Mutating a minibinder against a Prunus phosphotransfer protein

The starting design is a 71-residue, three-helix minibinder, and its target is a histidine-containing phosphotransfer protein from Prunus.

Target: MAGRTDIAEQLKELISSLKEQGILDEKFDEVMRRLKDERNPRFAVEIINHFYGDAENNLAELTYLSVVPIIDYPQLTNVALNLKEACSSFGCSRMAIACGELRDASEAKNKEGCHMVLEHIRREYAVLQKNLNQIAQLDRAIYDNAIRGRYY

Starting design: SEAFSKIESLVRKIRILREERDENDDDDDIDDEIKSLLRILFRFLLKLLRRSGNSDEAEEATRLFRAVLRR

Co-folded model of the target and the binder:
Amino acid sequence: MAGRTDIAEQLKELISSLKEQGILDEKFDEVMRRLKDERNPRFAVEIINHFYGDAENNLAELTYLSVVPIIDYPQLTNVALNLKEACSSFGCSRMAIACGELRDASEAKNKEGCHMVLEHIRREYAVLQKNLNQIAQLDRAIYDNAIRGRYY
Amino acid sequence: SEAFSKIESLVRKIRILREERDENDDDDDIDDEIKSLLRILFRFLLKLLRRSGNSDEAEEATRLFRAVLRR
């Protein structure tokens, strides 16, 4: 079984790979570093879950707004911008770009474009969620190994 | 700043709701409202951190967020 340094290296390599792909950027590292709470061993999963809650609320509203016969484009734009800002602030640049594309399609009142971009956003979110879940798992494993190391 | 003022307001609302919950029986509606406010609080915290860098407001907002999460 790999020790704490091996798991920490795996986490560093995962984040580096995600930055190379544009899924994450440097703001993610800054947010996690600034919000780190040594008194809370679950800090990473809790922060990620708060991001999920906000993101999924916006995604559900985008879906609702897009499936009605007459699209409220000002409101669709507003929700797309809210999601874009949340993703940008959390360091999820590729997702944020996709949200900007939805804003553009909505401002153009391009109904088919909105549906196509929303499908793209859902695919981007699935990729993001899978990778953030893995980050949370590795972070927890680093904590668990530190606990075991103390009881040798 | 506007974001920091919103954060302070949200923290106050969460604290009041938690006191109400503690004095009453389990109330799923209160818990749901607290969860909703925490989501909004997190959004404004990220907004403040992006715009303010290492300002005193950003440090205080982070302290408030950590305190709220621990309860």

The binder meets the target with its second and third helices. On helix 2, F42 nestles among target I47, H50, F51 and F90, L46 lies against target V31, S89 and F90, and R43 forms a salt bridge with target D54. On helix 3, R66 and R70 reach the target loop around D37.

Every structure and outcome here comes from prediction, with nothing measured in the lab. Each mutant is built on, and compared with, the best so far, called the working design. Residues belong to the binder unless marked as the target's.

1. What does L45→F do on helix 2? Result: it is expected to enhance affinity. Both side chains rest against target L35, and the larger ring probably covers that hydrophobic spot more fully. Nearby, R50 gains a salt bridge with target E30, though R66 loses some contact. F45 enters the working design.

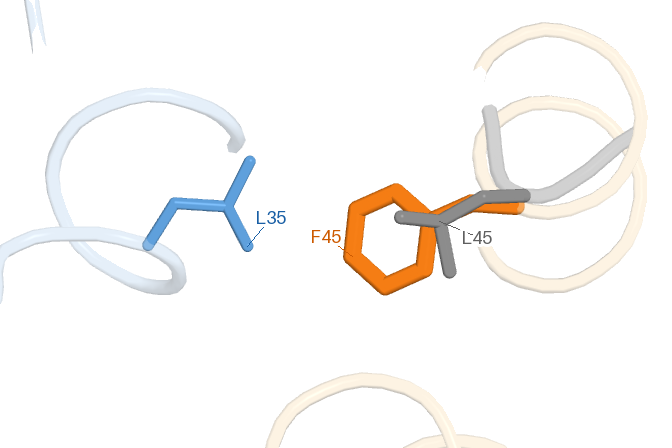
L45→F beside target L35, with the old side chain in gray, the new one in orange and target residues in blue. The close-ups each come from a single predicted structure, whose polar contacts are dashed; some don't hold up in repeat predictions, and the text doesn't count them.

2. How does F42→M + L69→K fare? Result: this mutant is far less likely to bind, by the model. F42 sat in a largely aromatic pocket, and L69 touched target I47. Trading a ring for a flexible chain and a leucine for a charge could spoil both contacts, but the mutant has no reliable placement to inspect. Neither mutation is kept.

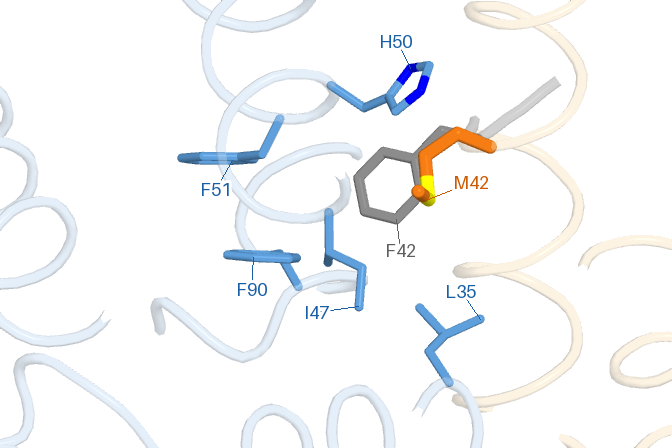
F42→M with target L35, I47, H50, F51 and F90.

3. What about R43→M + G53→I + F65→M? Result: predicted affinity is about the same. M43 still touches target D54 but cannot form a salt bridge. I53 keeps the loop's backbone hydrogen bond to target R34 and adds contact with target E30, while M65 takes over against target L35. Gains and losses may cancel, and the working design stands.

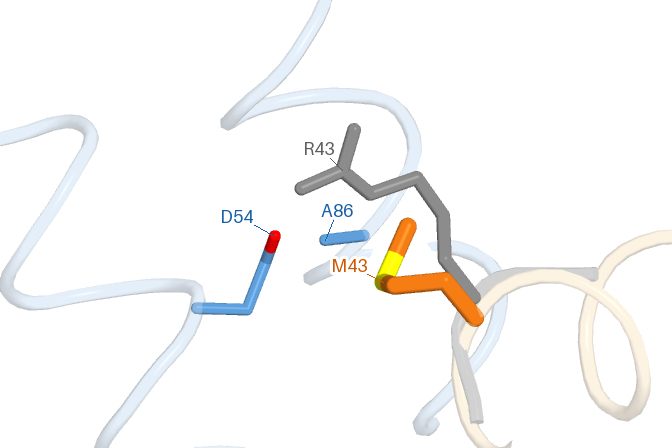
R43→M near target D54 and A86.

4. Next, what comes of R50→Q + R51→Y + T62→A? Result: the modelled interaction gets stronger. Q50 gives up the salt bridge with target E30, Y51 grazes target E85, and A62 stays against target R34. The gain may come indirectly, since L49 now meets target V31 and R66 regains its backbone hydrogen bond to target R34. All three carry forward, with no way to single one out.

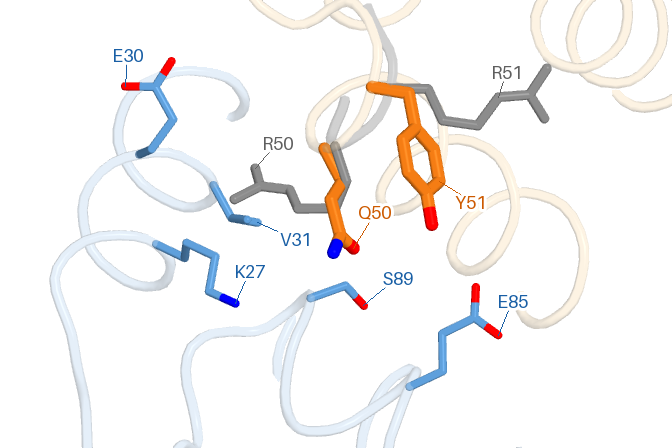
R50→Q + R51→Y among target K27, E30, V31, E85 and S89.

5. Where does L46→H + N54→A lead? Result: it is expected to reduce affinity sharply. H46 keeps leucine's neighbors and adds a hydrogen bond to the backbone of target S89, but F42 loses touch with target F51. Position 54 makes no lasting contact either way. A rigid, polar ring at 46 may unsettle the adjacent pocket, though the loop mutation could also matter. Both are dropped.

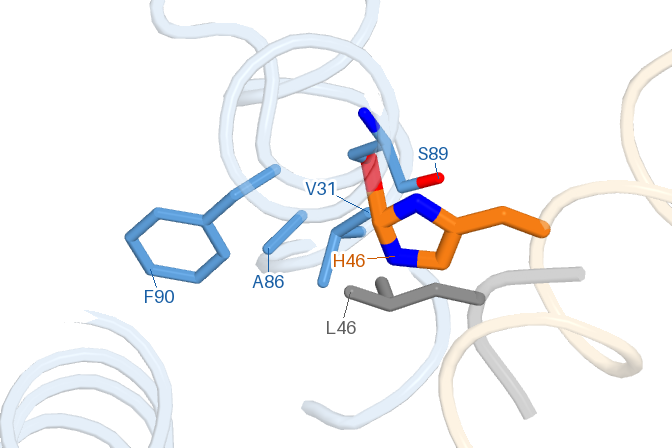
L46→H with target V31, A86, S89 and F90.

6. Does K6→A make a difference on helix 1? Result: the modelled interaction is essentially unchanged. Neither residue has a steady contact with the target, which probably explains the indifference. K6 stays.

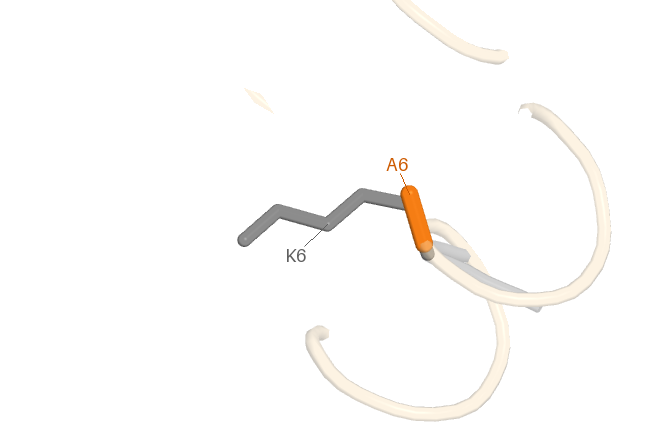
K6→A, with no target residue close enough to draw.

7. What happens with E19→D + L38→S? Result: the mutant is more likely to bind, by the model. Position 19 stays off the interface. Where L38 leaned on target H50, the smaller S38 hydrogen-bonds to it, and F65 now reaches that histidine too. Since histidine welcomes both polar and aromatic partners, S38 is the likelier contributor, though it is not tested alone. Both join the working design.

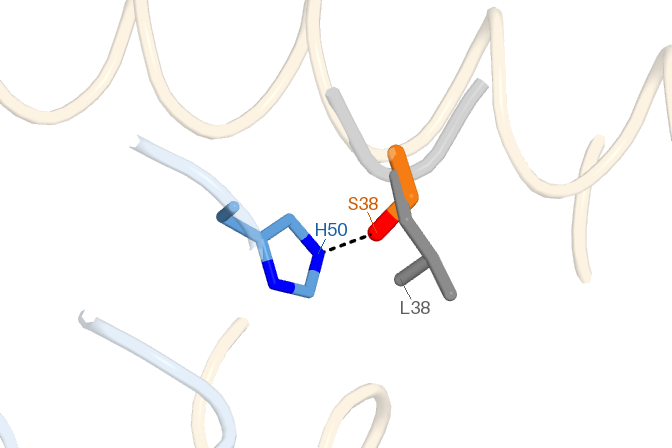
L38→S beside target H50.

8. How does the model rate R43→K + A67→E? Result: no real change in affinity is expected. R43 by now bridges target D54 and E85 and hydrogen-bonds to target N82. Lysine keeps only the link to target D54, suggesting that the wider network is dispensable. Position 67 makes no steady contact, and neither mutation is adopted.

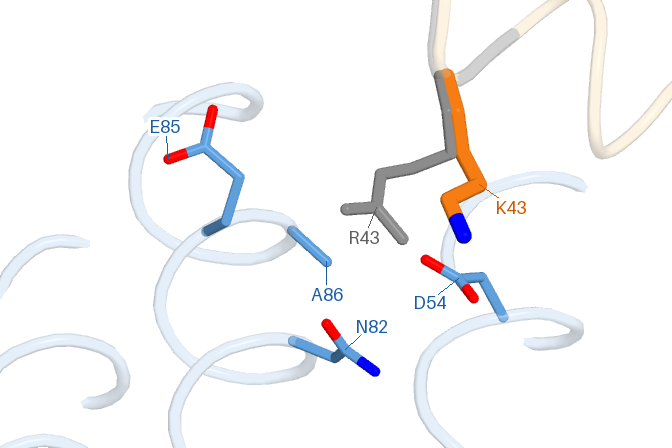
R43→K with target D54, N82, E85 and A86.

9. And G53→W + R66→K? Result: the modelled interaction gets much weaker. W53 retains the backbone bond to target R34 and adds contact with target E30. K66 shifts its hydrogen bond from the backbone of target R34 to that of target K36, while R43 loses some contacts. Lysine may anchor less well, or tryptophan may strain the binder's loop, but these small shifts do not settle it. Both are discarded.

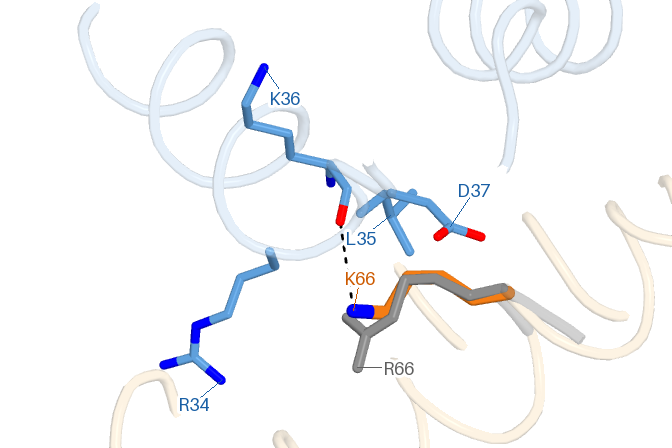
R66→K alongside target R34, L35, K36 and D37.

10. What does R70→K do at the end of helix 3? Result: predicted affinity falls. Arginine formed a salt bridge with target D37 and lay against target R39 and N40. Lysine loses all that yet remains near the positive charge of target R39. With charge conserved, arginine's reach and broad, flat tip seem to be what counts. R70 stays.

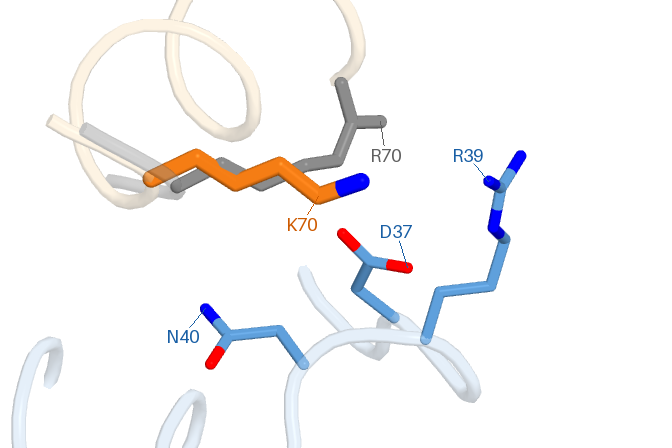
R70→K near target D37, R39 and N40.

11. What follows from R43→Q + L46→R + E59→M? Result: the mutant is about as likely to bind, by the model. Q43 hydrogen-bonds to target D54, and R46 takes over the salt bridge there while still lying along target S89 and F90. M59 gives up a salt bridge with target R34. Position 46 can evidently hold a charge in this setting, perhaps because arginine's flexible stem packs while its tip finds a partner. The working design is unchanged.

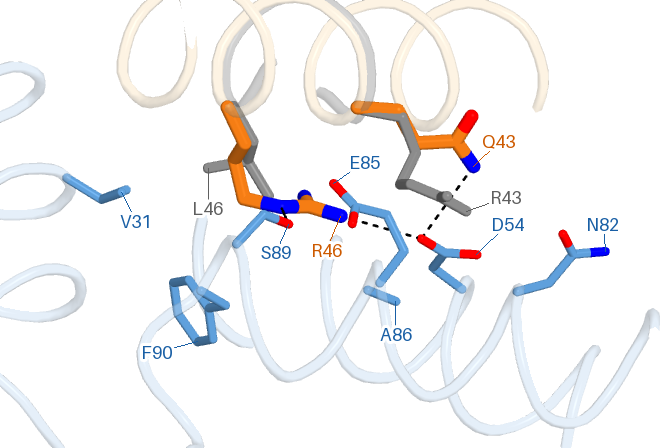
L46→R + R43→Q amid target V31, D54, E85, S89 and F90.

12. How about R43→W + L49→I + G53→I? Result: this set is expected to reduce affinity. W43 abandons arginine's polar network and only brushes target E85. I49 keeps leucine's partners, while I53 loses the backbone bond to target R34. Earlier mutants tolerated other residues at 43 as well as I53, so tryptophan's bulk or the combination may be responsible. None is retained.

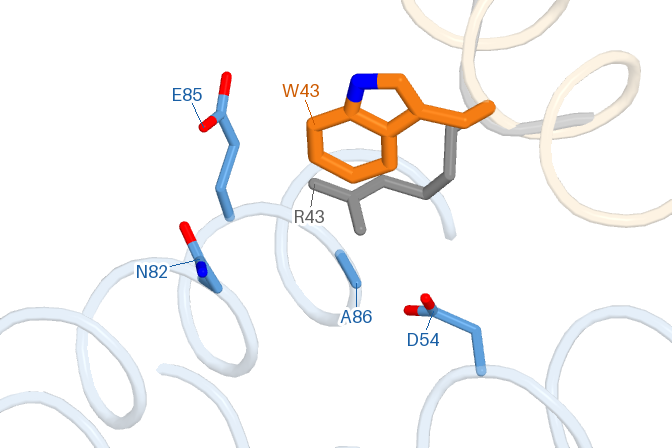
R43→W with target D54, N82, E85 and A86.

13. What is the effect of K47→F + A58→Q? Result: the modelled interaction strengthens. Position 47 has no steady contact just before or after the change. A58 hardly reached target R34, whereas glutamine lies along it and forms a hydrogen bond, plausibly outweighing the lost bond from G53. That points to Q58 without isolating it. Both enter the working design.

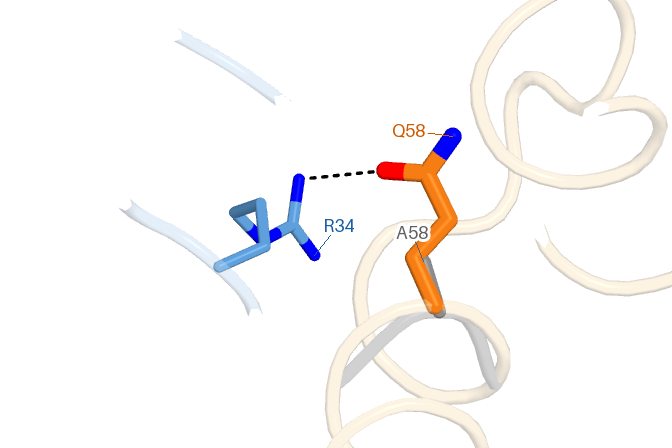
A58→Q beside target R34.

14. How does F42→W + E59→Y compare? Result: it is less likely to bind, by the model. W42 touches more of the pocket, adding target V31 and I47, but S38 loses its hydrogen bond to target H50. Y59 forfeits the salt bridge with target R34. Mutant 11 tolerated losing that bridge, so an oversized ring at 42 is a reasonable suspect. Both are set aside.

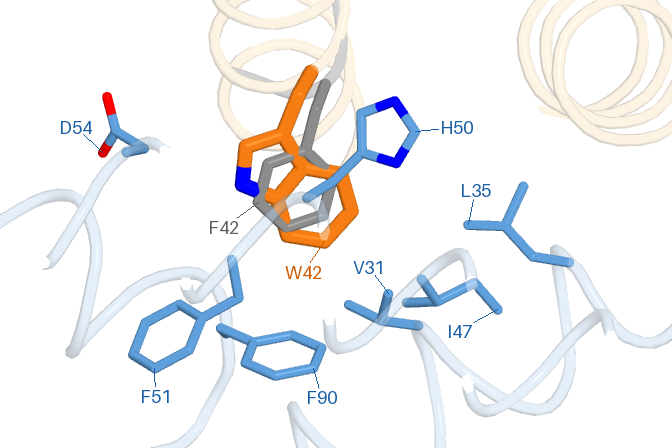
F42→W among target V31, L35, I47, H50, F51 and F90.

15. What if the mutations are F45→L + L49→F? Result: predicted affinity holds roughly steady. L45 still meets target L35, and F49 leaves target V31 to touch that leucine too, staying against target R34. The new ring may compensate for the one removed. The working design keeps F45 and L49.

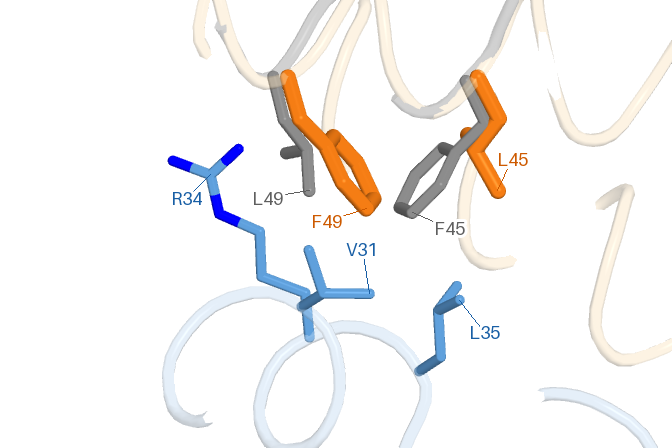
L49→F + F45→L against target V31, R34 and L35.

16. What does F42→M + Q50→M bring? Result: a large drop in affinity is expected. M50 sits more closely against target K27 and S89, but M42 fails to reach target F51, and the hydrogen bond from S38 to target H50 disappears. Methionine probably fills the aromatic pocket less well than a flat ring. Neither is kept.

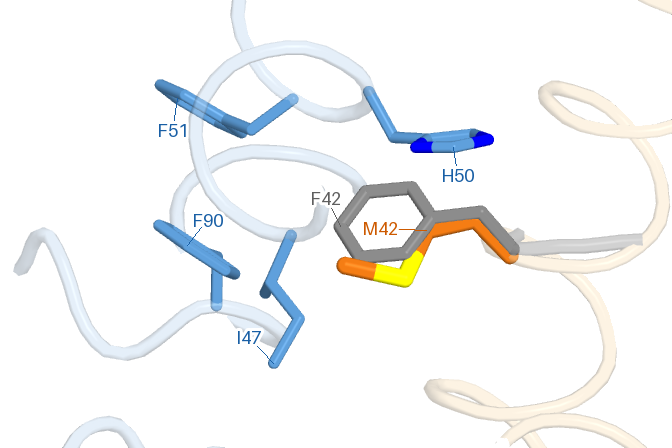
F42→M with target I47, H50, F51 and F90.

17. What becomes of F42→M + E59→R + F65→K? Result: the modelled interaction gets far weaker. The model cannot place this binder with confidence, so any explanation rests on the old contacts. The pocket loses its ring, a positive charge replaces the acidic partner of target R34, and lysine replaces the ring against target L35 and H50. Any of these could hurt, and none carries forward.

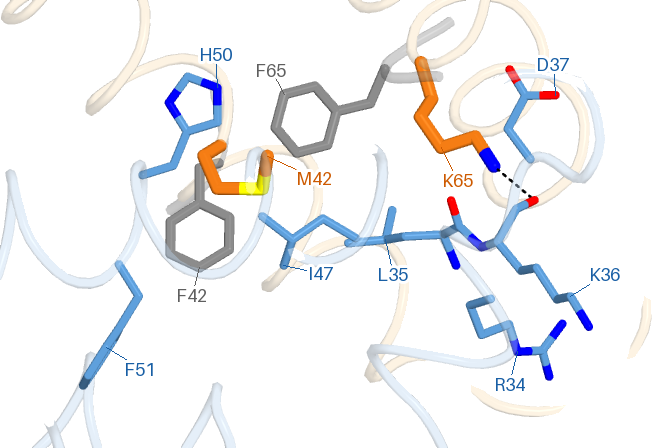
F42→M + F65→K with target R34, L35, I47, H50 and F51.

The best design overall is mutant 13, carrying E19→D + L38→S + L45→F + K47→F + R50→Q + R51→Y + A58→Q + T62→A. The model is confident in its interface and rates it far more likely to bind than the start.

Final design: SEAFSKIESLVRKIRILRDERDENDDDDDIDDEIKSLSRILFRFFLFLLQYSGNSDEQEEAARLFRAVLRR

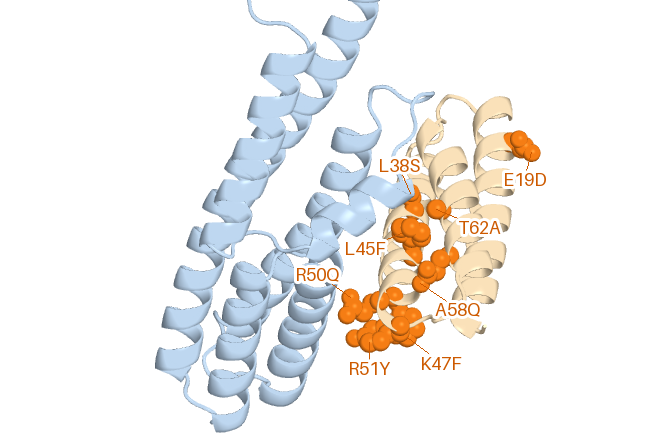
The final complex, with the target in pale blue, the binder in pale orange and side chains that differ from the start as orange spheres.

So what does this target want? The predictions favor a hydrophobic center on helix 2, with phenylalanine at 42 against target H50, F51 and F90, leucine at 46 beside it, and a ring at 45, or possibly 49, over target L35. Around that center they favor well-matched polar partners: serine at 38 for target H50, glutamine at 58 for target R34, and arginines at 66 and 70 for the target loop around D37. Position 43 accepts several flexible side chains.

The predictions argue against lysine at 70 and against replacing F42, since every mutant with methionine or tryptophan there fares worse. Histidine at 46, tryptophan at 43 or 53, and lysine at 65, 66 or 69 also deserve caution. Apart from R70→K, all these warnings come from combined mutations, so the individual blame remains an inference.